Substitutions in a minibinder against RteC

The binder covered a broad, mostly helical surface of RteC, a protein from Bacteroidales. Leucines lay at one end, aromatic rings in the middle, and valines, a proline and tyrosines at the other end, with charged side chains scattered among them. The binder, 79 residues long, laid two helices joined by a loop across this surface.

Target sequence: MKALTTHRLLDCFRKAVQEEESISENILSSAYDEFLDYLLQLAKGELPFLEKLRYLYHLEVELDTCLNMAEKTTSKHLHVCLKKAVALVKTEIELLRFSVEHPEYCAVHPATEENNSSVISLHWKSSLVNLMELIASLYYLGVITDGNGNRQSFASLVVAFEGFLHIRIPKPYDLRADLARRKKSLSVLLPKLREAFEKNIINCGIGHG

Starting binder sequence: GLSPAERAALRRQLRELKQERAGLRALLAKINRILEIAAPDPGDPDAREDKRTFSKAQKAGKIRLQVVIDIITAVKRAL

Modelled complex:
């Protein structure tokens, strides 16, 4: 990777704010395009997470410094470009952090892993309230994690089951609240699930050695 | 005009950019669904946490998607 402080775009900004030089629009646009490519290649690169974060944080500090030094005499075009560059770096930092916290969203290439292309579609035959009982139970138990062992949020689990079962669960938090308001029993599916498992698992073990 | 080698390189770049665009659209669809789920209940602690976390990711993802779209447009004009 090239040195953190030697980006041509940064040099343009430093010259404009510190040396009060006029920077041509063509030079600035070219430097900006190089910066976009650099950010894209940094994101795609094989550097460790902490190294990528260090590079991006350093860029953020340098660009924020230039932005703070920018005066009313700085051209409007350069000022807009500087604001855009700062926003892009902050965006890449956020996406990098998100990719570590939620790798399940960021690792999938659409052309390589689609259940719709090669696997029989699954369908949920019971009610949505029963499905919500299952999802909420798994969420409360905390046994579903990402590949790093991080627990998944309720909404993330809902989205995963919608994809797995090819359904839409309207107002999932309202459905979960409805479970707490059940008048006969708080759980309807879970006792049936337990009974089905206990009855059939014993039968699978009998008579075949 | 572009040389044959330059044209082939741009076409490869275009394919890679279209793949990234598709991945970003898929990511944003999942984020948008999470935010839609969380939107009606400001009092639920889970919903508040999801709004905070995924709103940041949505904003960032939209910005990167627009950058990828702009680059795709520029590459298509060059071809």

Nothing here was measured: the structures and effects on binding were computed predictions, best read as plausible guesses. Each step tested a substitution in the working design, the best variant up to that point.

1. K30->Y replaced a lysine in the binder's first helix that rested against target Y105. The substitution was predicted to weaken binding greatly and was dropped. The variant could not be placed reliably on the target, so its contacts were unknown; perhaps a rigid ring did not fit where a flexible chain had.

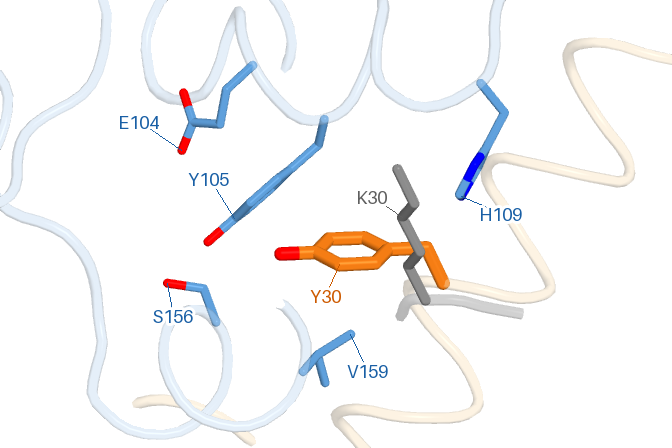
K30->Y near target Y105 and V159, with the old side chain gray, the new one orange and target residues blue. Only one of the repeated predictions is pictured each time, with dashes for its possible hydrogen bonds; the text goes by what most predictions agree on, which may be fewer bonds.

2. A57->P changed an alanine in the binder's second helix that touched target F98. Predicted binding was essentially unchanged, and the alanine stayed. Proline met the same ring, and binder R64 settled against its salt-bridge partner, target E92, apparently to little effect.

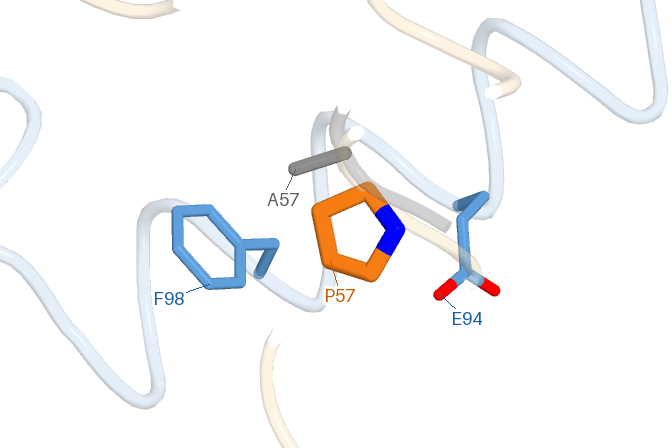
A57->P beside target E94 and F98.

3. D41->H altered a binder loop aspartate that had no consistent partner on the target. It was predicted to strengthen binding and entered the working design. The histidine lay against target Y173, probably offering that ring a better surface than a small, charged carboxylate could. Elsewhere, binder I34 reached target S156, while binder D46 met target S153 and hydrogen-bonded to the backbone of target F154.

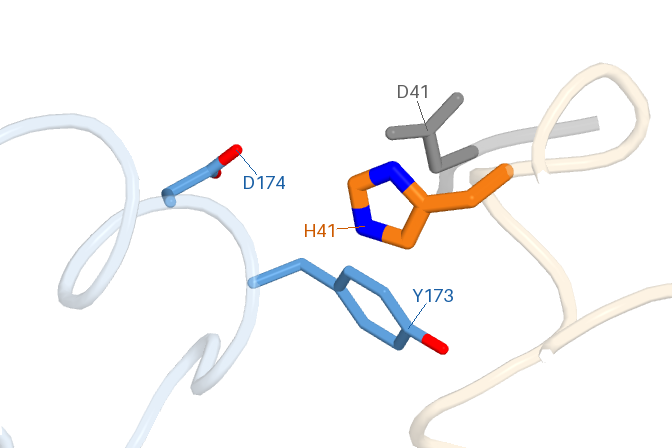
D41->H beside target Y173 and D174.

4. V67->I enlarged a second-helix valine that contacted target L36. This was predicted to be harmful, so valine remained. Isoleucine reached target L88 as well as L36, but binder R64 lost its contact with target L40. The extra bulk may have disturbed the neighbouring packing.

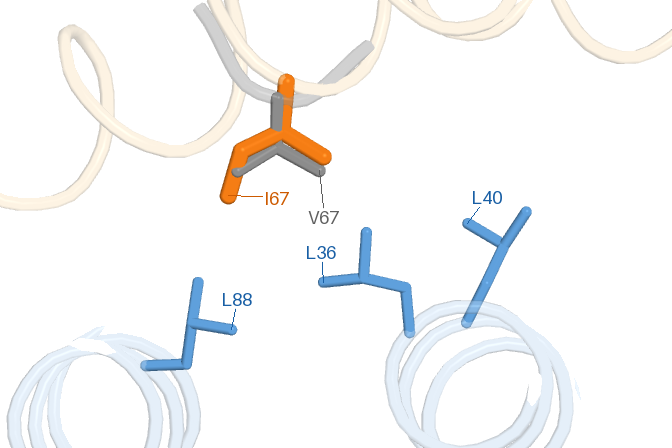
V67->I among target L36, L40 and L88.

5. I37->L reshaped a first-helix side chain nestled among target A155, V158, P172 and Y173. Binding was predicted to weaken sharply, and the substitution was discarded. Leucine retained only P172, and binder K30, R33 and I34 also lost contacts. Because the two side chains are isomers, the likely cause was shape: this hollow seemed to suit isoleucine's branch close to the backbone.

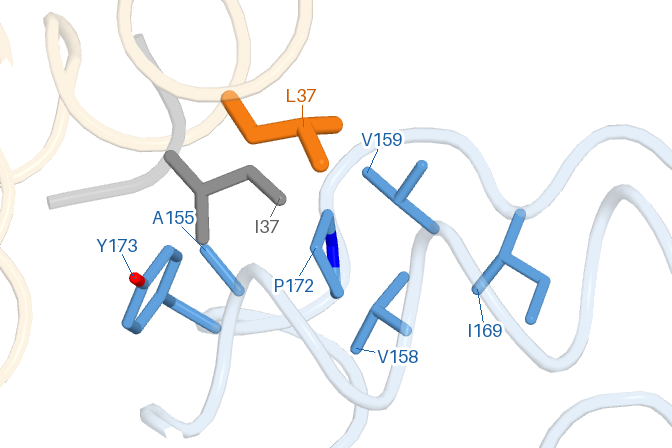
I37->L among target A155, V158, P172 and Y173.

6. A57->P was tried again, now in a binder carrying H41, with the alanine still against target F98. This time it was predicted to be helpful and was kept. Proline touched both target E94 and F98, and binder L27 also reached F98. Its compact ring may have filled the space better, although proline usually strains a helix. The contacts did not establish why the earlier loop substitution altered the outcome.

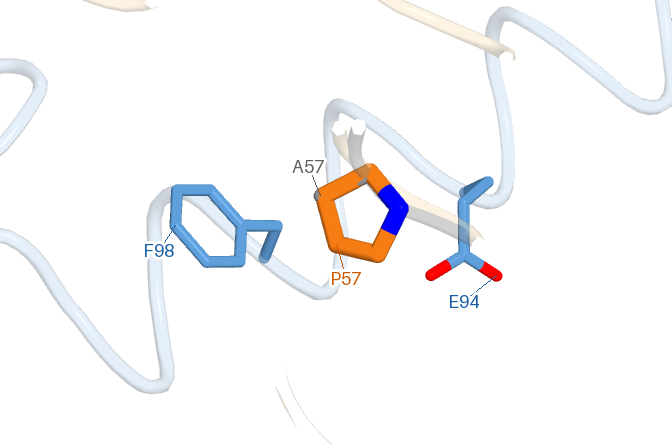
A57->P next to target E94 and F98.

7. I34->G removed a first-helix side chain that sat among target Y105, A155, S156 and V159. The prediction was for much weaker binding, and isoleucine stayed. Glycine only grazed A155 and V159, binder L27 left target F98, and binder D46 shifted toward target Y173 and R176. The substitution probably left a cavity and loosened the helix.

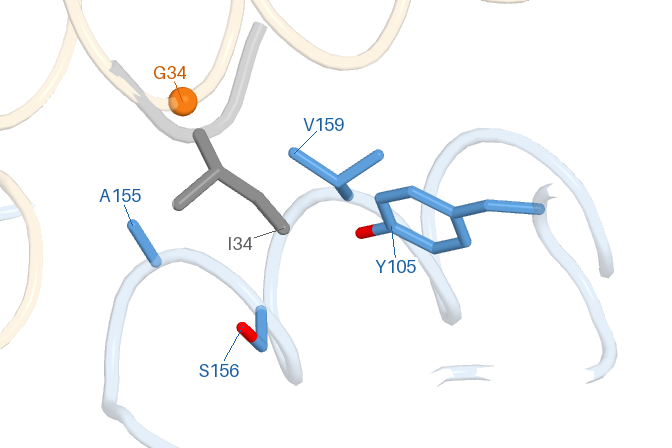
I34->G among target Y105, A155, S156 and V159.

8. R33->V shortened a first-helix arginine that lay along target V159 and the like-charged R168, formed a salt bridge with target E162 and hydrogen-bonded to the backbone of target I169. It was predicted to weaken binding and was set aside. Valine merely brushed V159, and binder E36 lost its salt bridge to R168. Arginine's reach and polar bonds apparently outweighed any repulsion from the nearby positive charge.

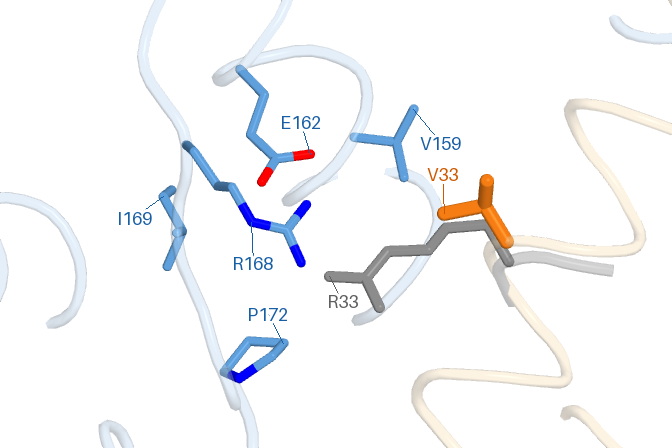
R33->V near target V159, E162, R168 and I169.

9. G23->M added a long side chain at a first-helix glycine that only skimmed target P110. It was predicted to be harmless but no improvement, so glycine was retained. Methionine made just glancing contact with target A107 and V108, suggesting that this position lay too near the rim to bury it.

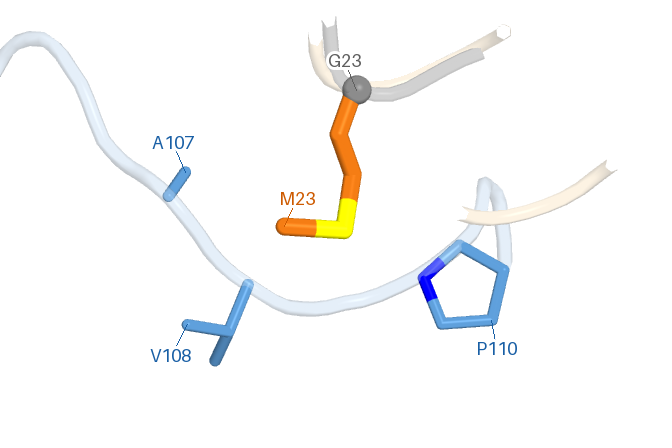
G23->M near target A107, V108 and P110.

10. I34->P replaced the binder isoleucine that contacted target Y105, A155, S156 and V159. Proline was predicted to be very harmful and was rejected. Of those partners it held only V159, and binder K30 lost its own contact with that valine. Like glycine, proline probably underfilled the site and unsettled the first helix.

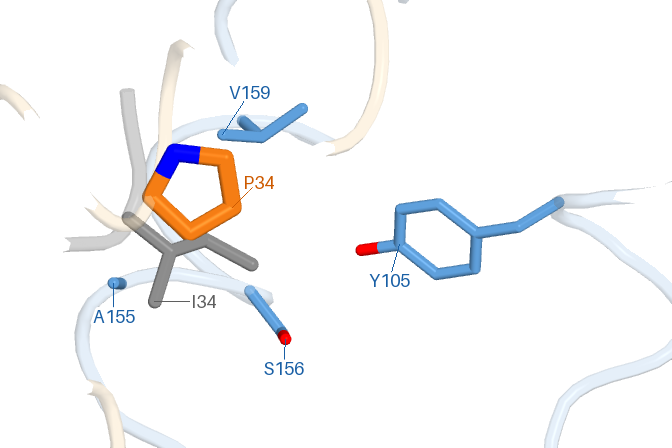
I34->P among target Y105, A155, S156 and V159.

11. R64->P exchanged a second-helix arginine that stretched over target L40 and L95 and paired with the charge of target E92. Predicted binding weakened severely, leaving the working design unchanged. No dependable bound arrangement emerged. Loss of the salt bridge was a plausible cause, as was distortion of the helix, since proline lacks the backbone hydrogen that helical bonding uses.

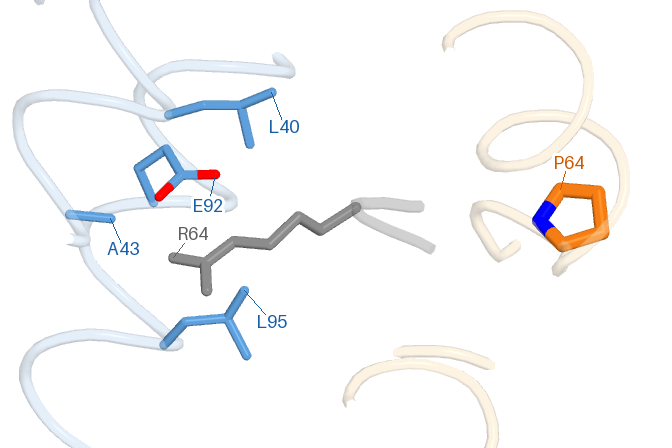
R64->P laid onto the earlier design's pose, near target L40, E92 and L95.

12. D50->E lengthened a second-helix aspartate that hydrogen-bonded to target S153. The longer acid was predicted to be harmful and was not adopted. It kept that bond and added others to target Y173 and the backbone of target F154 and A155, while binder D46 lost its hold on S153 and F154. Glutamate may have displaced a better-placed neighbour, so its added contacts brought no net benefit.

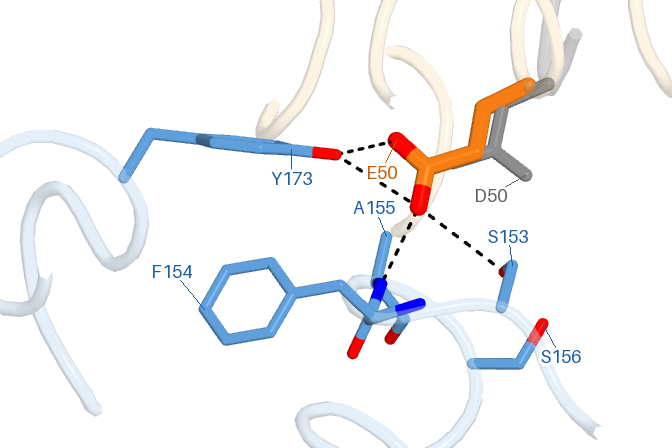
D50->E near target S153, F154, A155 and Y173.

13. L27->M swapped a first-helix leucine lying against target F98 and Y105. Binding was predicted to strengthen, and methionine joined the working design. Its partners were the same, so the contacts alone did not explain the gain. A flexible, sulfur-containing chain may have fitted the aromatic rings more closely.

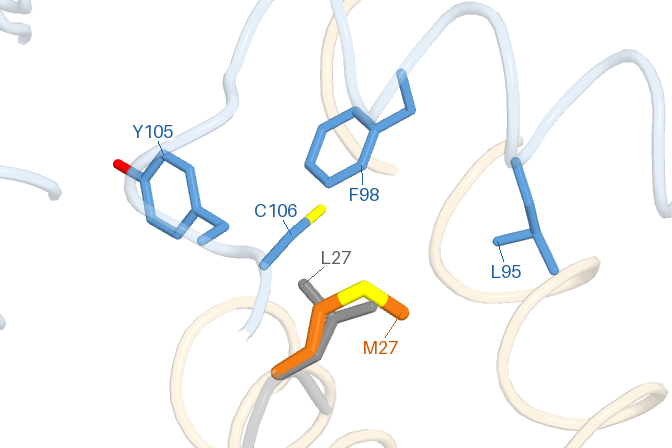
L27->M beside target F98 and Y105.

14. R64->Y put an aromatic ring in place of the binder arginine that touched target L40 and L95 and formed a salt bridge with target E92. It was predicted to weaken binding greatly, and arginine stayed. Tyrosine kept both leucines, reached target L88 and hydrogen-bonded to E92, but binder V68 parted from L40. Together with the proline result, this suggested that the charge pair mattered and that a neutral hydrogen bond could not replace it.

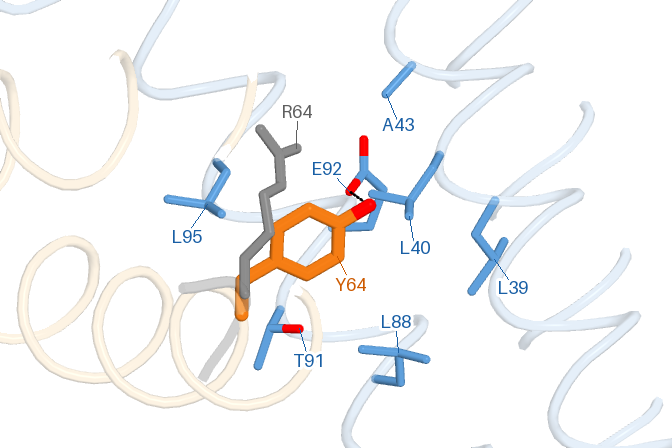
R64->Y among target L40, L88, E92 and L95.

15. V68->G stripped away a second-helix side chain that leaned on target L40. The substitution was predicted to be harmful and was not carried forward. Glycine made no lasting contact with the target, probably leaving the leucine more exposed and the binder helix less stable.

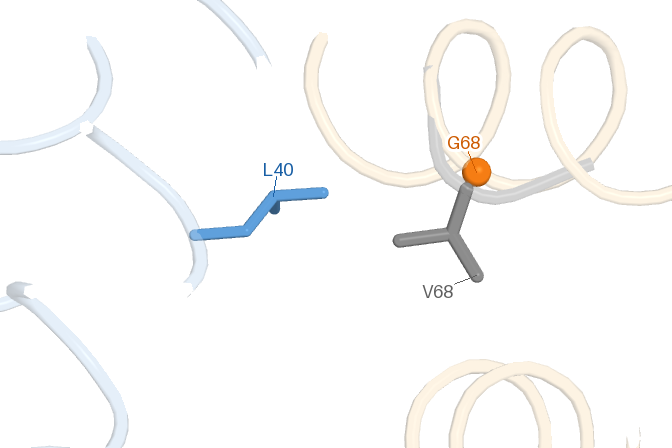
V68->G beside target L40.

16. K30->R changed the binder lysine lying across target Y105 and V159 to another positive residue. It was predicted to make no real difference, so lysine remained. Arginine preserved both contacts and added a hydrogen bond to the backbone of target E104. Given the tyrosine result, the position seemed to favor a long, flexible, positive side chain.

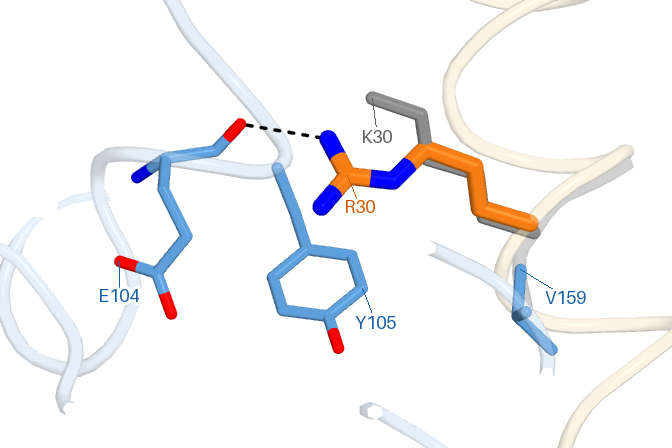
K30->R near target E104, Y105 and V159.

17. E16->D shortened a first-helix glutamate that formed a salt bridge with target K44. Predicted binding held about level, and the working design kept glutamate. Aspartate made the same bridge, while binder D44 gained one with target R176. Charge probably counted for more than length here.

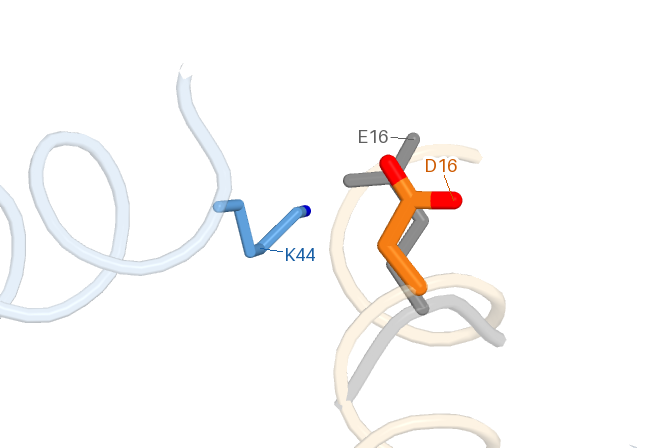
E16->D beside target K44.

18. A47->V enlarged a second-helix alanine that scarcely reached target Y173. Valine was predicted to be neither helpful nor harmful and was left out. It made fuller contact with the ring, a gain perhaps offset by valine's lower preference for helices.

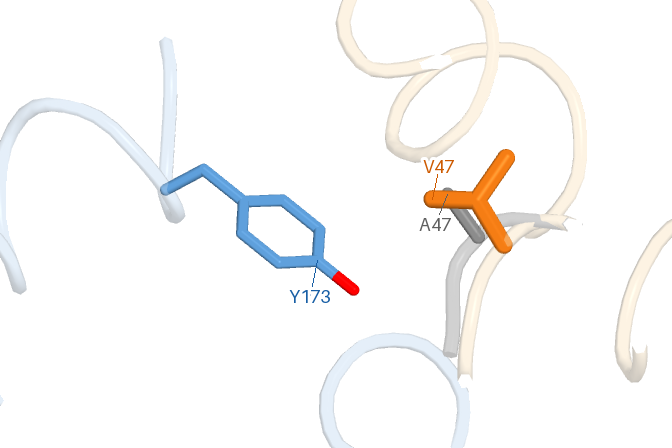
A47->V beside target Y173.

The best design overall carried D41->H, A57->P and L27->M, and was predicted to bind far more strongly than the starting design.

Final binder sequence: GLSPAERAALRRQLRELKQERAGLRAMLAKINRILEIAAPHPGDPDAREDKRTFSKPQKAGKIRLQVVIDIITAVKRAL

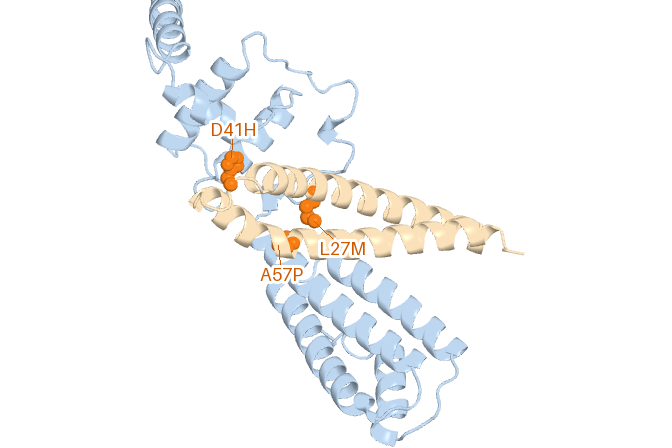
The final complex, with the target pale blue, the binder pale orange and the side chains that differ from the start as orange spheres.

Along the binder's first helix, the predictions favored closely fitted nonpolar side chains: methionine at 27 against target F98 and Y105, and isoleucines at 34 and 37 on the patch around target A155. They also favored long, positive side chains at binder positions 30 and 33, with R33 reaching target E162. Either acid served at binder position 16, and in the loop H41 was preferred over aspartate beside target Y173.

On the binder's second helix, the predictions favored the short acid at 50, proline at 57 once H41 was present, arginine at 64 opposite target E92, and valines at 67 and 68 against the target's leucines. Extra bulk at binder positions 23 and 47 brought no predicted gain. The substitutions to avoid most, by these predictions, were tyrosine at 30, glycine or proline at 34, leucine at 37, and proline or tyrosine at 64.